# A Minibinder for a Membrane Family Protein of Mycobacteroides abscessus

How can one small protein satisfy a surface that is greasy, polar and positively charged all at once? The site poses that problem. Its strands offer a nonpolar patch and backbone groups able to hydrogen bond, while arginines and lysines stand around them. A binder needs nonpolar side chains for the patch, polar partners for the strands, and a sensible answer to the positive charge.

The target is a conserved membrane family protein from Mycobacteroides abscessus, and the sequence shown may be only one domain of it. The binder is a 92-residue minibinder.

Target sequence: MSPKGAPKLPSFAPKHVVYMVFGESAGTGTLTYLDVDSRPHRVDFTTLPWTHEEVTTRTSMLANLMAQSTGDELGCRIIVNGEVRDEQVQSREQGSVACKVKSA

Starting binder sequence: DALGRPSVDLRLEPVRAPFRLYRRFPDKDGGDDVTPITAATLRSYISRYNLNIQFVDADTGESFTQRFRLPTESERRNMLDNLLDLAFGSDQ

Computed backbone of the complex, before any changes:
Amino acid sequence: MSPKGAPKLPSFAPKHVVYMVFGESAGTGTLTYLDVDSRPHRVDFTTLPWTHEEVTTRTSMLANLMAQSTGDELGCRIIVNGEVRDEQVQSREQGSVACKVKSA
Amino acid sequence: DALGRPSVDLRLEPVRAPFRLYRRFPDKDGGDDVTPITAATLRSYISRYNLNIQFVDADTGESFTQRFRLPTESERRNMLDNLLDLAFGSDQ
Repeated sequence: MSPKGAPKLPSFAPKHVVYMVFGESAGTGTLTYLDVDSRPHRVDFTTLPWTHEEVTTRTSMLANLMAQSTGDELGCRIIVNGEVRDEQVQSREQGSVACKVKSA
Repeated sequence: DALGRPSVDLRLEPVRAPFRLYRRFPDKDGGDDVTPITAATLRSYISRYNLNIQFVDADTGESFTQRFRLPTESERRNMLDNLLDLAFGSDQ
């Protein structure tokens, strides 16, 4: 049993959850996302892409992102520690997209 | 209202309790009468109404309203799944 080598930090290695909303013809719109504490936030956008990062040391986070726009091309994406975990695109005018990762 | 479709007002409290979703009746003088609704009712509403959802931070009481236009068939599944996770938890 190694007693104690390097300090074994109670390191909940940081988890980086990146929300993205994108689309070249999306126009303006609004989105809702959850932060690390599951608190909802609204962001109104006039330009895309929109990117937002949440950093947590918890074992998991509910990542939830919904967006809608006035234009005709809109997508969302959730990236966890560099890996795309969800992505949805919608091409209809005034479309909406929703992305989630239940245990990010 | 702009598309000629009726709207329904909802309130979502995702943080404190088992997530709770309510129908709101904001026609009182500043009052917020609410009635709990089920997942089945939300599923019915999203197929028929634009949704005006008040999102409430249960710790601070701060809130904002978000309008969700009636989704098409292709959009509805994902949007409903997201709202169900917020209102009733992430377990499908």

All the structures here, and all the verdicts on binding, come from computer models; none of them is a laboratory result.

In the starting model, the binder's strand 5 lies along the target, with F64 against T32, P40, H41 and R42, and F68 against M66. The binder's helix 2 brings N82 to the target's N64 and D85 to its K100. Each mutant below is compared with the reference, the best design so far.

1. If the mutant carrying F64R, P71F and E75D were made, would it be predicted to lose grip on the target?

Result: Yes, its predicted grip loosens greatly, and the starting design remains the reference. In strand 5, F64 covers the target's T32, P40, H41 and R42, whereas R64 keeps only R42. In the loop before helix 2, F71 gains packing on R92 and G95. At the start of that helix, E75 loses its salt bridge with R92 on becoming D75, which hydrogen bonds to Q90. Placing a positive R64 beside the target's positive R42 may contribute, but the three swaps are not separated.

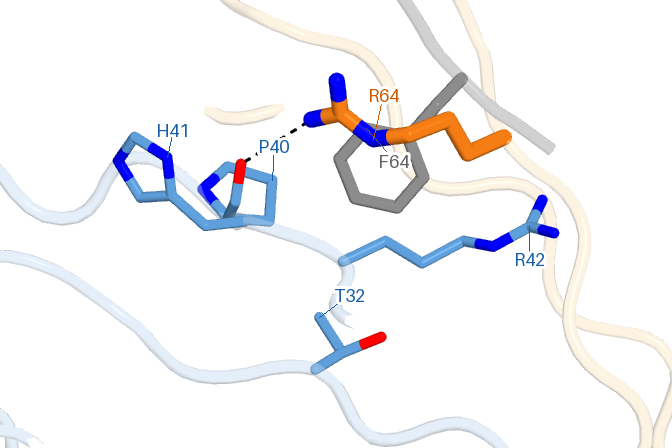
Close-up of F64R, with the old side chain in gray, the new one in orange and the target's T32, P40, H41 and R42 in blue. Throughout, dashed lines are the polar contacts of just the one model drawn; the text goes by what most predictions agree on, which may be fewer bonds.

2. Would the binder be predicted to bind better or worse after R69F?

Result: Better, and this mutant becomes the new reference. Residue 69 sits in the loop after strand 5. The side chain of R69 hydrogen bonds to the backbone of the target's S69 and Q94 and also packs on Q94. F69 gives up those side-chain bonds but packs on both Q68 and Q94, while its own backbone bonds to Q68 and S96. A likely reason is that the aromatic ring offers a broad nonpolar face without a charge that needs a partner.

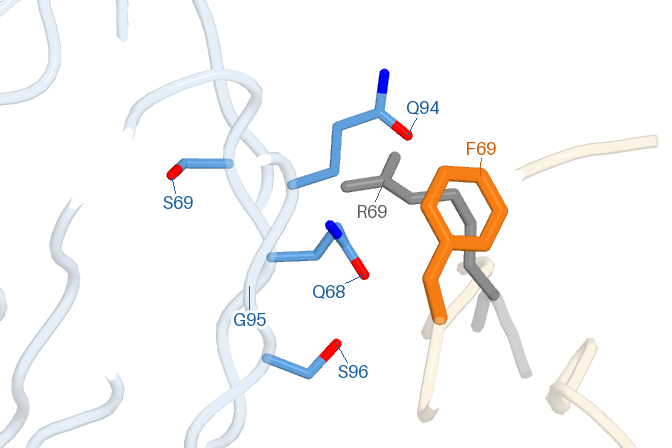
Close-up of R69F, drawn with the target's Q68, S69, Q94, G95 and S96.

3. Is the N82I mutant predicted to strengthen or weaken binding to the target?

Result: Predicted to weaken it, by a large margin, so the reference stays. N82 lies on helix 2, where its side chain hydrogen bonds to the target's N64 and to the backbone of C99 while resting on A98. I82 packs on A98, C99 and K100, but both hydrogen bonds are gone. The probable reason is that isoleucine's side chain cannot form hydrogen bonds, and the added packing does not make up for them.

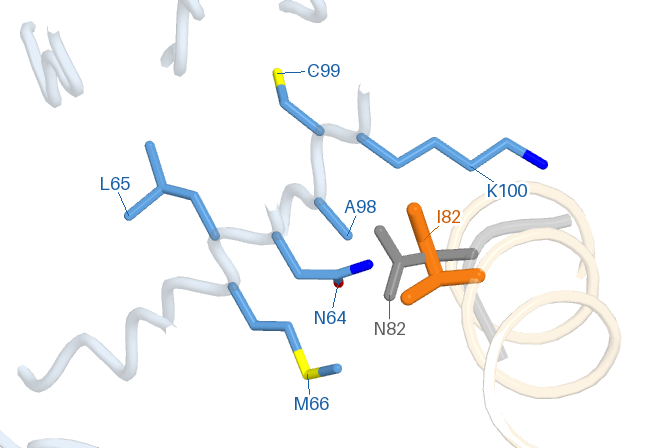
Close-up of N82I, drawn with the target's N64, L65, M66, A98, C99 and K100.

4. Say whether F64Y is predicted to hurt or help the binder's binding to the target.

Result: Neither; the mutant comes out about level, and the reference is unchanged. In the middle of strand 5, F64 packs on the target's T32, P40, H41 and R42. Y64 packs only on R42 but hydrogen bonds to T32 and to the backbone of H41 and R42. Tyrosine keeps an aromatic ring and adds a hydroxyl, so new polar contacts may offset the lost packing.

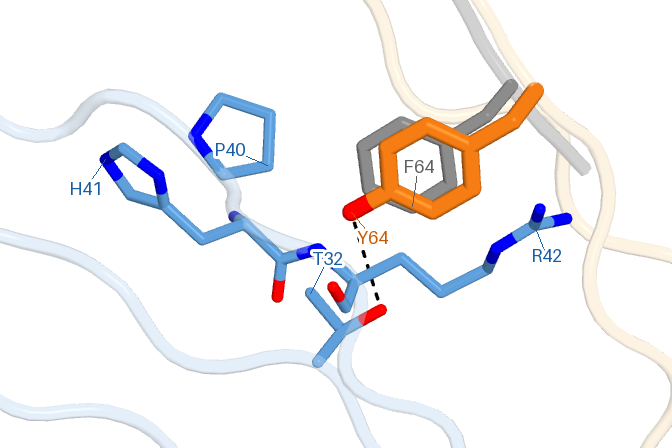
Close-up of F64Y, drawn with the target's T32, P40, H41 and R42.

5. How should the mutant with L70A, E75A and N82I be ranked against the reference in predicted binding?

Result: Far below the reference, which is kept. L70, in the loop before helix 2, only grazes the target's S96, and A70 does the same. On the helix, E75 packs on Q90 and bonds to the backbone of S96; A75 retains only a bond from its own backbone to Q90. I82 again loses N82's hydrogen bonds to N64 and the C99 backbone, despite packing on M66, A98, C99 and K100. Since N82I alone is predicted to be very costly, it may account for much of this result, though the shares of the other two swaps remain unknown.

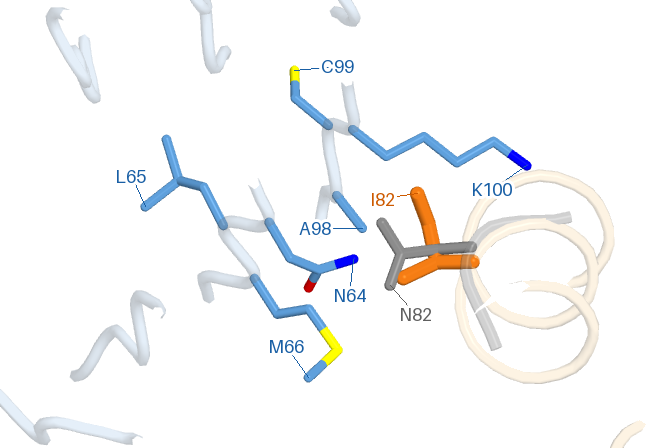
Close-up of N82I in the mutant that also carries L70A and E75A, drawn with the target's N64, L65, M66, A98, C99 and K100.

6. If F64M, D85W and L86N were made together, would the mutant be predicted to lose grip on the target?

Result: Yes, its predicted grip loosens, and the reference stands. In strand 5, M64 keeps P40 and R42 but drops T32 and H41. Toward the end of helix 2, D85 has a salt bridge with the target's K100; W85 instead packs on K100 and K102. Next to it, L86 packs on L62 and N64, while N86 hardly reaches them. Replacing a nonpolar side chain with a polar one beside L62 is a plausible contributor, but no single swap can be blamed.

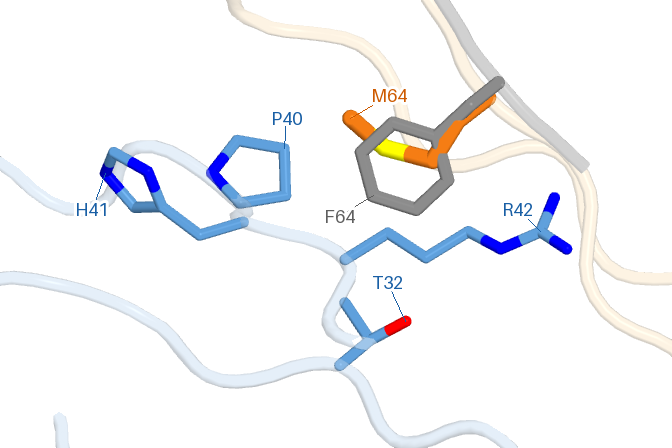
Close-up of F64M, drawn with the target's T32, P40, H41 and R42.

7. Would the binder be predicted to bind better or worse after F64N?

Result: Neither; it should be similar, so the reference is retained. F64 in strand 5 covers the target's T32, P40, H41 and R42, while the smaller, polar N64 of the binder packs only on R42. The level result suggests that the wide contact made by the ring is not essential here.

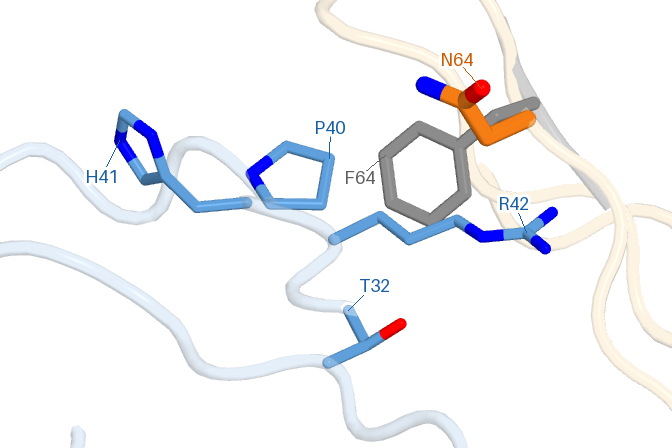
Close-up of F64N, drawn with the target's T32, P40, H41 and R42.

8. Is the mutant with F68Y, L70E and N82E predicted to strengthen or weaken binding to the target?

Result: Predicted to weaken it, very strongly, and the reference does not change. In the reference, F68 at the end of strand 5 packs on the target's M66, A67 and S96, L70 grazes S96, and N82 on helix 2 bonds to N64 and the C99 backbone. The model cannot place the mutant reliably on the target, so no new contacts can be read for Y68, E70 or E82. The swaps put a hydroxyl and two negative charges into the interface, which may disturb it, but their effects cannot be told apart.

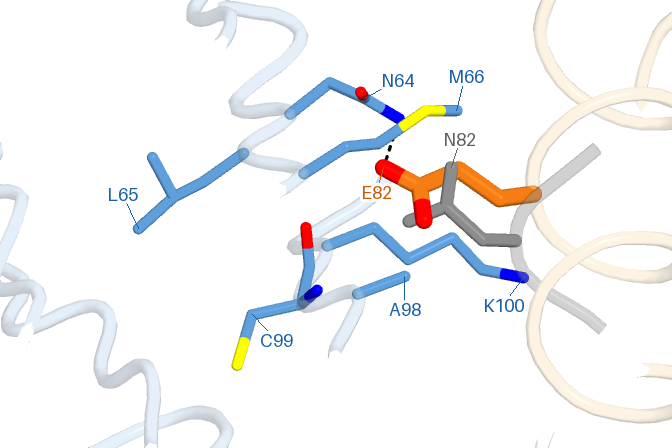
Close-up of N82E, drawn with the target's N64, L65, M66, A98, C99 and K100.

9. Say whether F64S is predicted to hurt or help the binder's binding to the target.

Result: Neither; predicted binding is about the same, and the reference holds. The small S64 in strand 5 touches only the target's R42, losing F64's packing on T32, P40 and H41. Elsewhere, E75 on helix 2 gains a salt bridge with R92. That opposite-charge pairing may compensate in part, although F64N is also level without it.

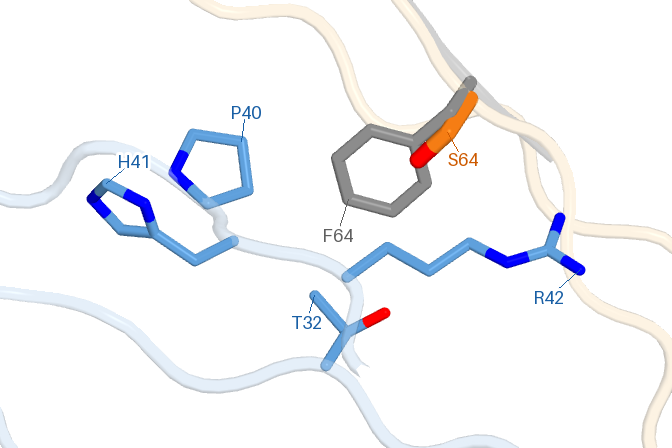
Close-up of F64S, drawn with the target's T32, P40, H41 and R42.

10. How should the mutant with V56I, F64L and D81L be ranked against the reference in predicted binding?

Result: Far below the reference, which remains in place. V56 in strand 4 barely meets the target's P40, and I56 is no different. In strand 5, L64 keeps P40 and R42 but loses T32 and H41. On helix 2, D81 and L81 both sit at the margin of contact with K100. These contacts do not explain so large a drop, especially as other swaps at F64 lose as much packing and stay level.

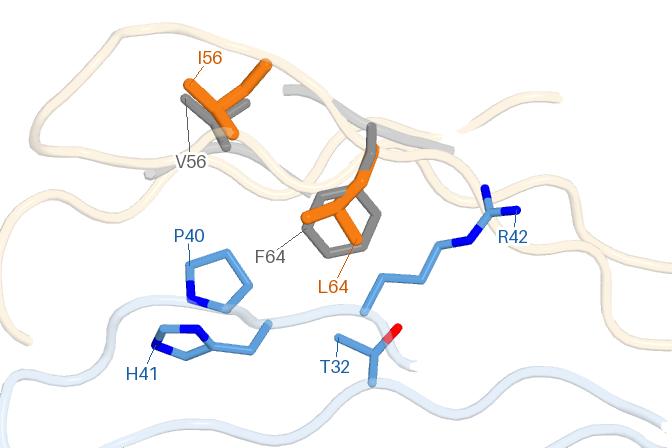
Close-up of F64L and V56I, drawn with the target's T32, P40, H41 and R42.

11. If the F55I mutant were made, would it be predicted to lose grip on the target?

Result: No, its predicted grip stays about the same, and the reference is unchanged. F55 in strand 4 packs on the target's T32, P40 and M66; I55 keeps T32 and P40 but not M66. Isoleucine is smaller and not aromatic, yet still nonpolar, which is probably enough for this spot.

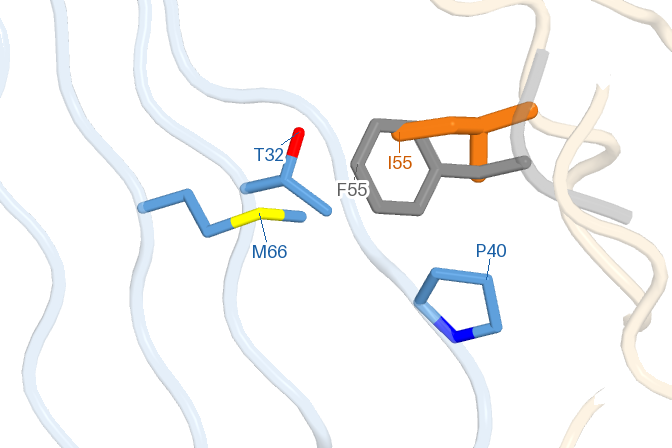
Close-up of F55I, drawn with the target's T32, P40 and M66.

12. Would the binder be predicted to bind better or worse after A17G, D59E and E75I together?

Result: Better, and this mutant becomes the new reference. Residue 17, in a loop, has no steady target contact before or after. In another loop, D59 has a salt bridge with the target's R39, while E59 only packs on it. On helix 2, E75 packs on Q90 and bonds to the S96 backbone; I75 loses that bond but packs on Q90, G95 and S96. The extra nonpolar packing of I75 may help, though the gain belongs to the trio as tested.

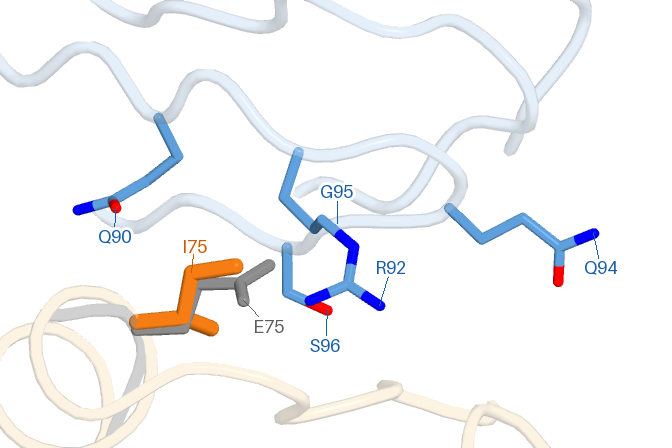
Close-up of E75I, drawn with the target's Q90, R92, Q94, G95 and S96.

13. Is the mutant with F64Y, D81N and D85E predicted to strengthen or weaken binding to the target?

Result: Neither; predicted binding stays about the same, and the reference is kept. In strand 5, Y64 packs on the target's P40 and R42 and hydrogen bonds to T32 and to the backbone of H41 and R42. On helix 2, N81 stays marginal to K100, as D81 was. E85 still packs on K100 and K102 but lacks D85's salt bridge with K100. New polar contacts from tyrosine may balance that loss.

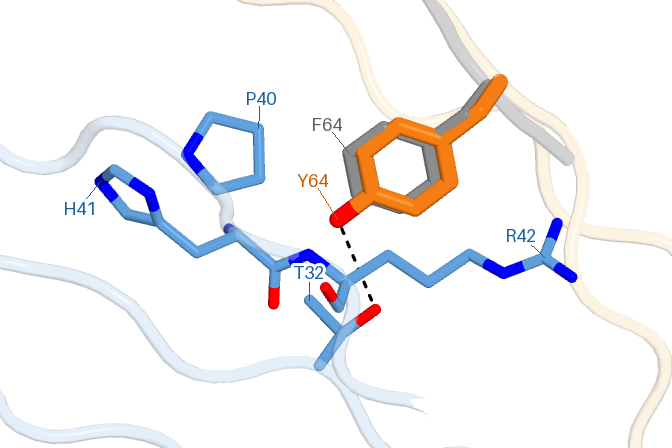
Close-up of F64Y in the mutant that also carries D81N and D85E, drawn with the target's T32, P40, H41 and R42.

14. Say whether L3S is predicted to hurt or help the binder's binding to the target.

Result: Neither; the mutant is about level, and the reference stays. Residue 3 is in a loop near the start of the binder, and neither L3 nor S3 holds a steady contact with the target. A change from nonpolar to polar probably matters little where the side chain has no firm partner.

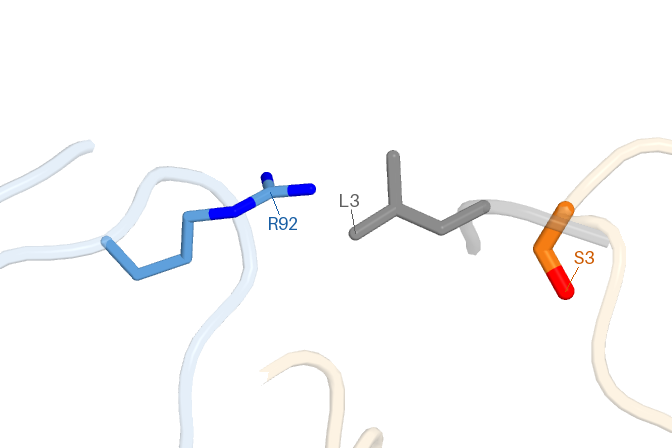
Close-up of L3S, drawn with the target's R92.

15. How should the E59K mutant be ranked against the reference in predicted binding?

Result: About level with the reference, which is not replaced. E59 packs on the target's R39 from a loop. K59 still packs there, but now sets a positive charge close to another. Like charges normally repel, so the level result suggests that this position has little influence on predicted binding.

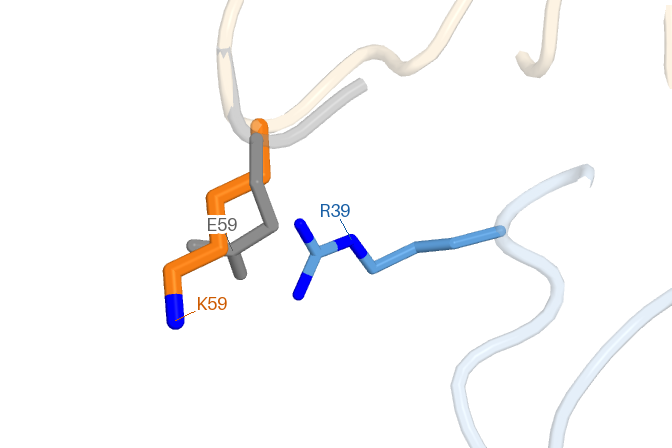
Close-up of E59K, drawn with the target's R39.

16. If the P14V mutant were made, would it be predicted to lose grip on the target?

Result: No, its predicted grip tightens, and this mutant becomes the new reference. P14 in strand 1 has no steady target contact in the outgoing reference, whereas V14 packs on the target's P40. Two contacts elsewhere disappear: E59 with R39, and the N82 side chain with the C99 backbone. The likely benefit is the nonpolar contact between V14 and P40.

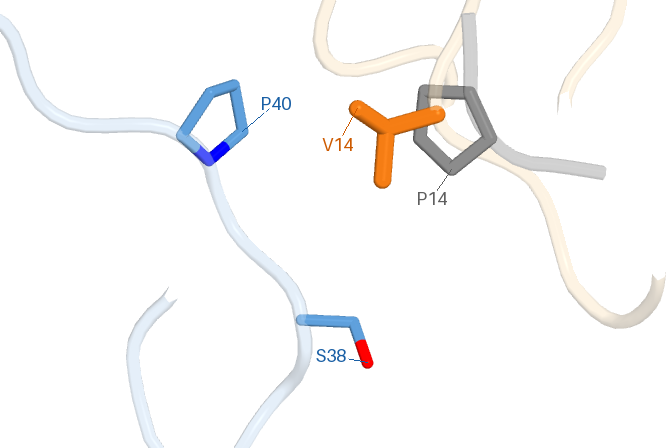
Close-up of P14V, drawn with the target's S38 and P40.

The P14V mutant is the best design overall, and it is predicted to bind far better than the starting design. It combines P14V, A17G, D59E, R69F and E75I.

Final binder sequence: DALGRPSVDLRLEVVRGPFRLYRRFPDKDGGDDVTPITAATLRSYISRYNLNIQFVDAETGESFTQRFFLPTESIRRNMLDNLLDLAFGSDQ

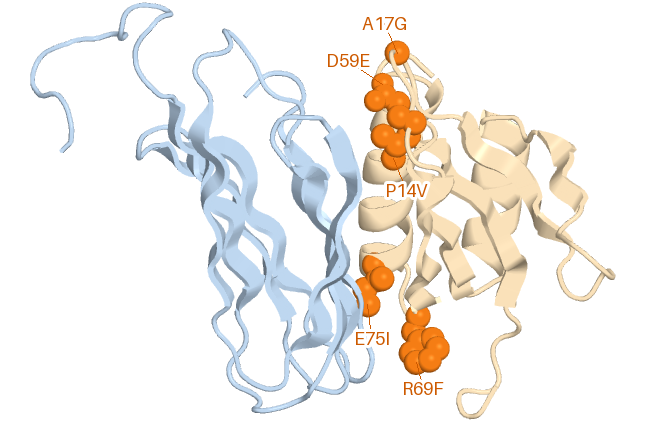
The whole final complex, with the target in pale blue, the binder in pale orange, and the side chains that differ from the start shown as orange spheres.

What does this target want from a binder? The predictions favor an asparagine at binder position 82, where its side chain can hydrogen bond to the target's N64. Isoleucine there is predicted to be very costly on its own, and glutamate appears only in a failed combination. They also favor phenylalanine at 69, packing on the target's Q68 and Q94, and valine at 14, against P40. Isoleucine at 75 suits the surface around Q90 and S96, but its benefit was seen only alongside other swaps.

Position 55 needs a nonpolar side chain, though not necessarily an aromatic one. F68 faces M66, A67 and S96, so keeping it nonpolar is the cautious choice; F68Y was never tested alone. The same caution applies to L86 beside N64. Acidic residues at 81 and 85 suit the target's K100 and K102, yet the D81N and D85E swaps were tolerated together, so an exact salt bridge may not be essential.

Position 64 is forgiving: tyrosine, asparagine and serine are all predicted to match phenylalanine. Arginine, methionine and leucine appear there only in weaker combinations, so their own effects remain open. Position 59 tolerates even a reversed charge. The predictions therefore advise against giving up N82's hydrogen bonding for extra packing, and against expecting every lost contact to carry a cost.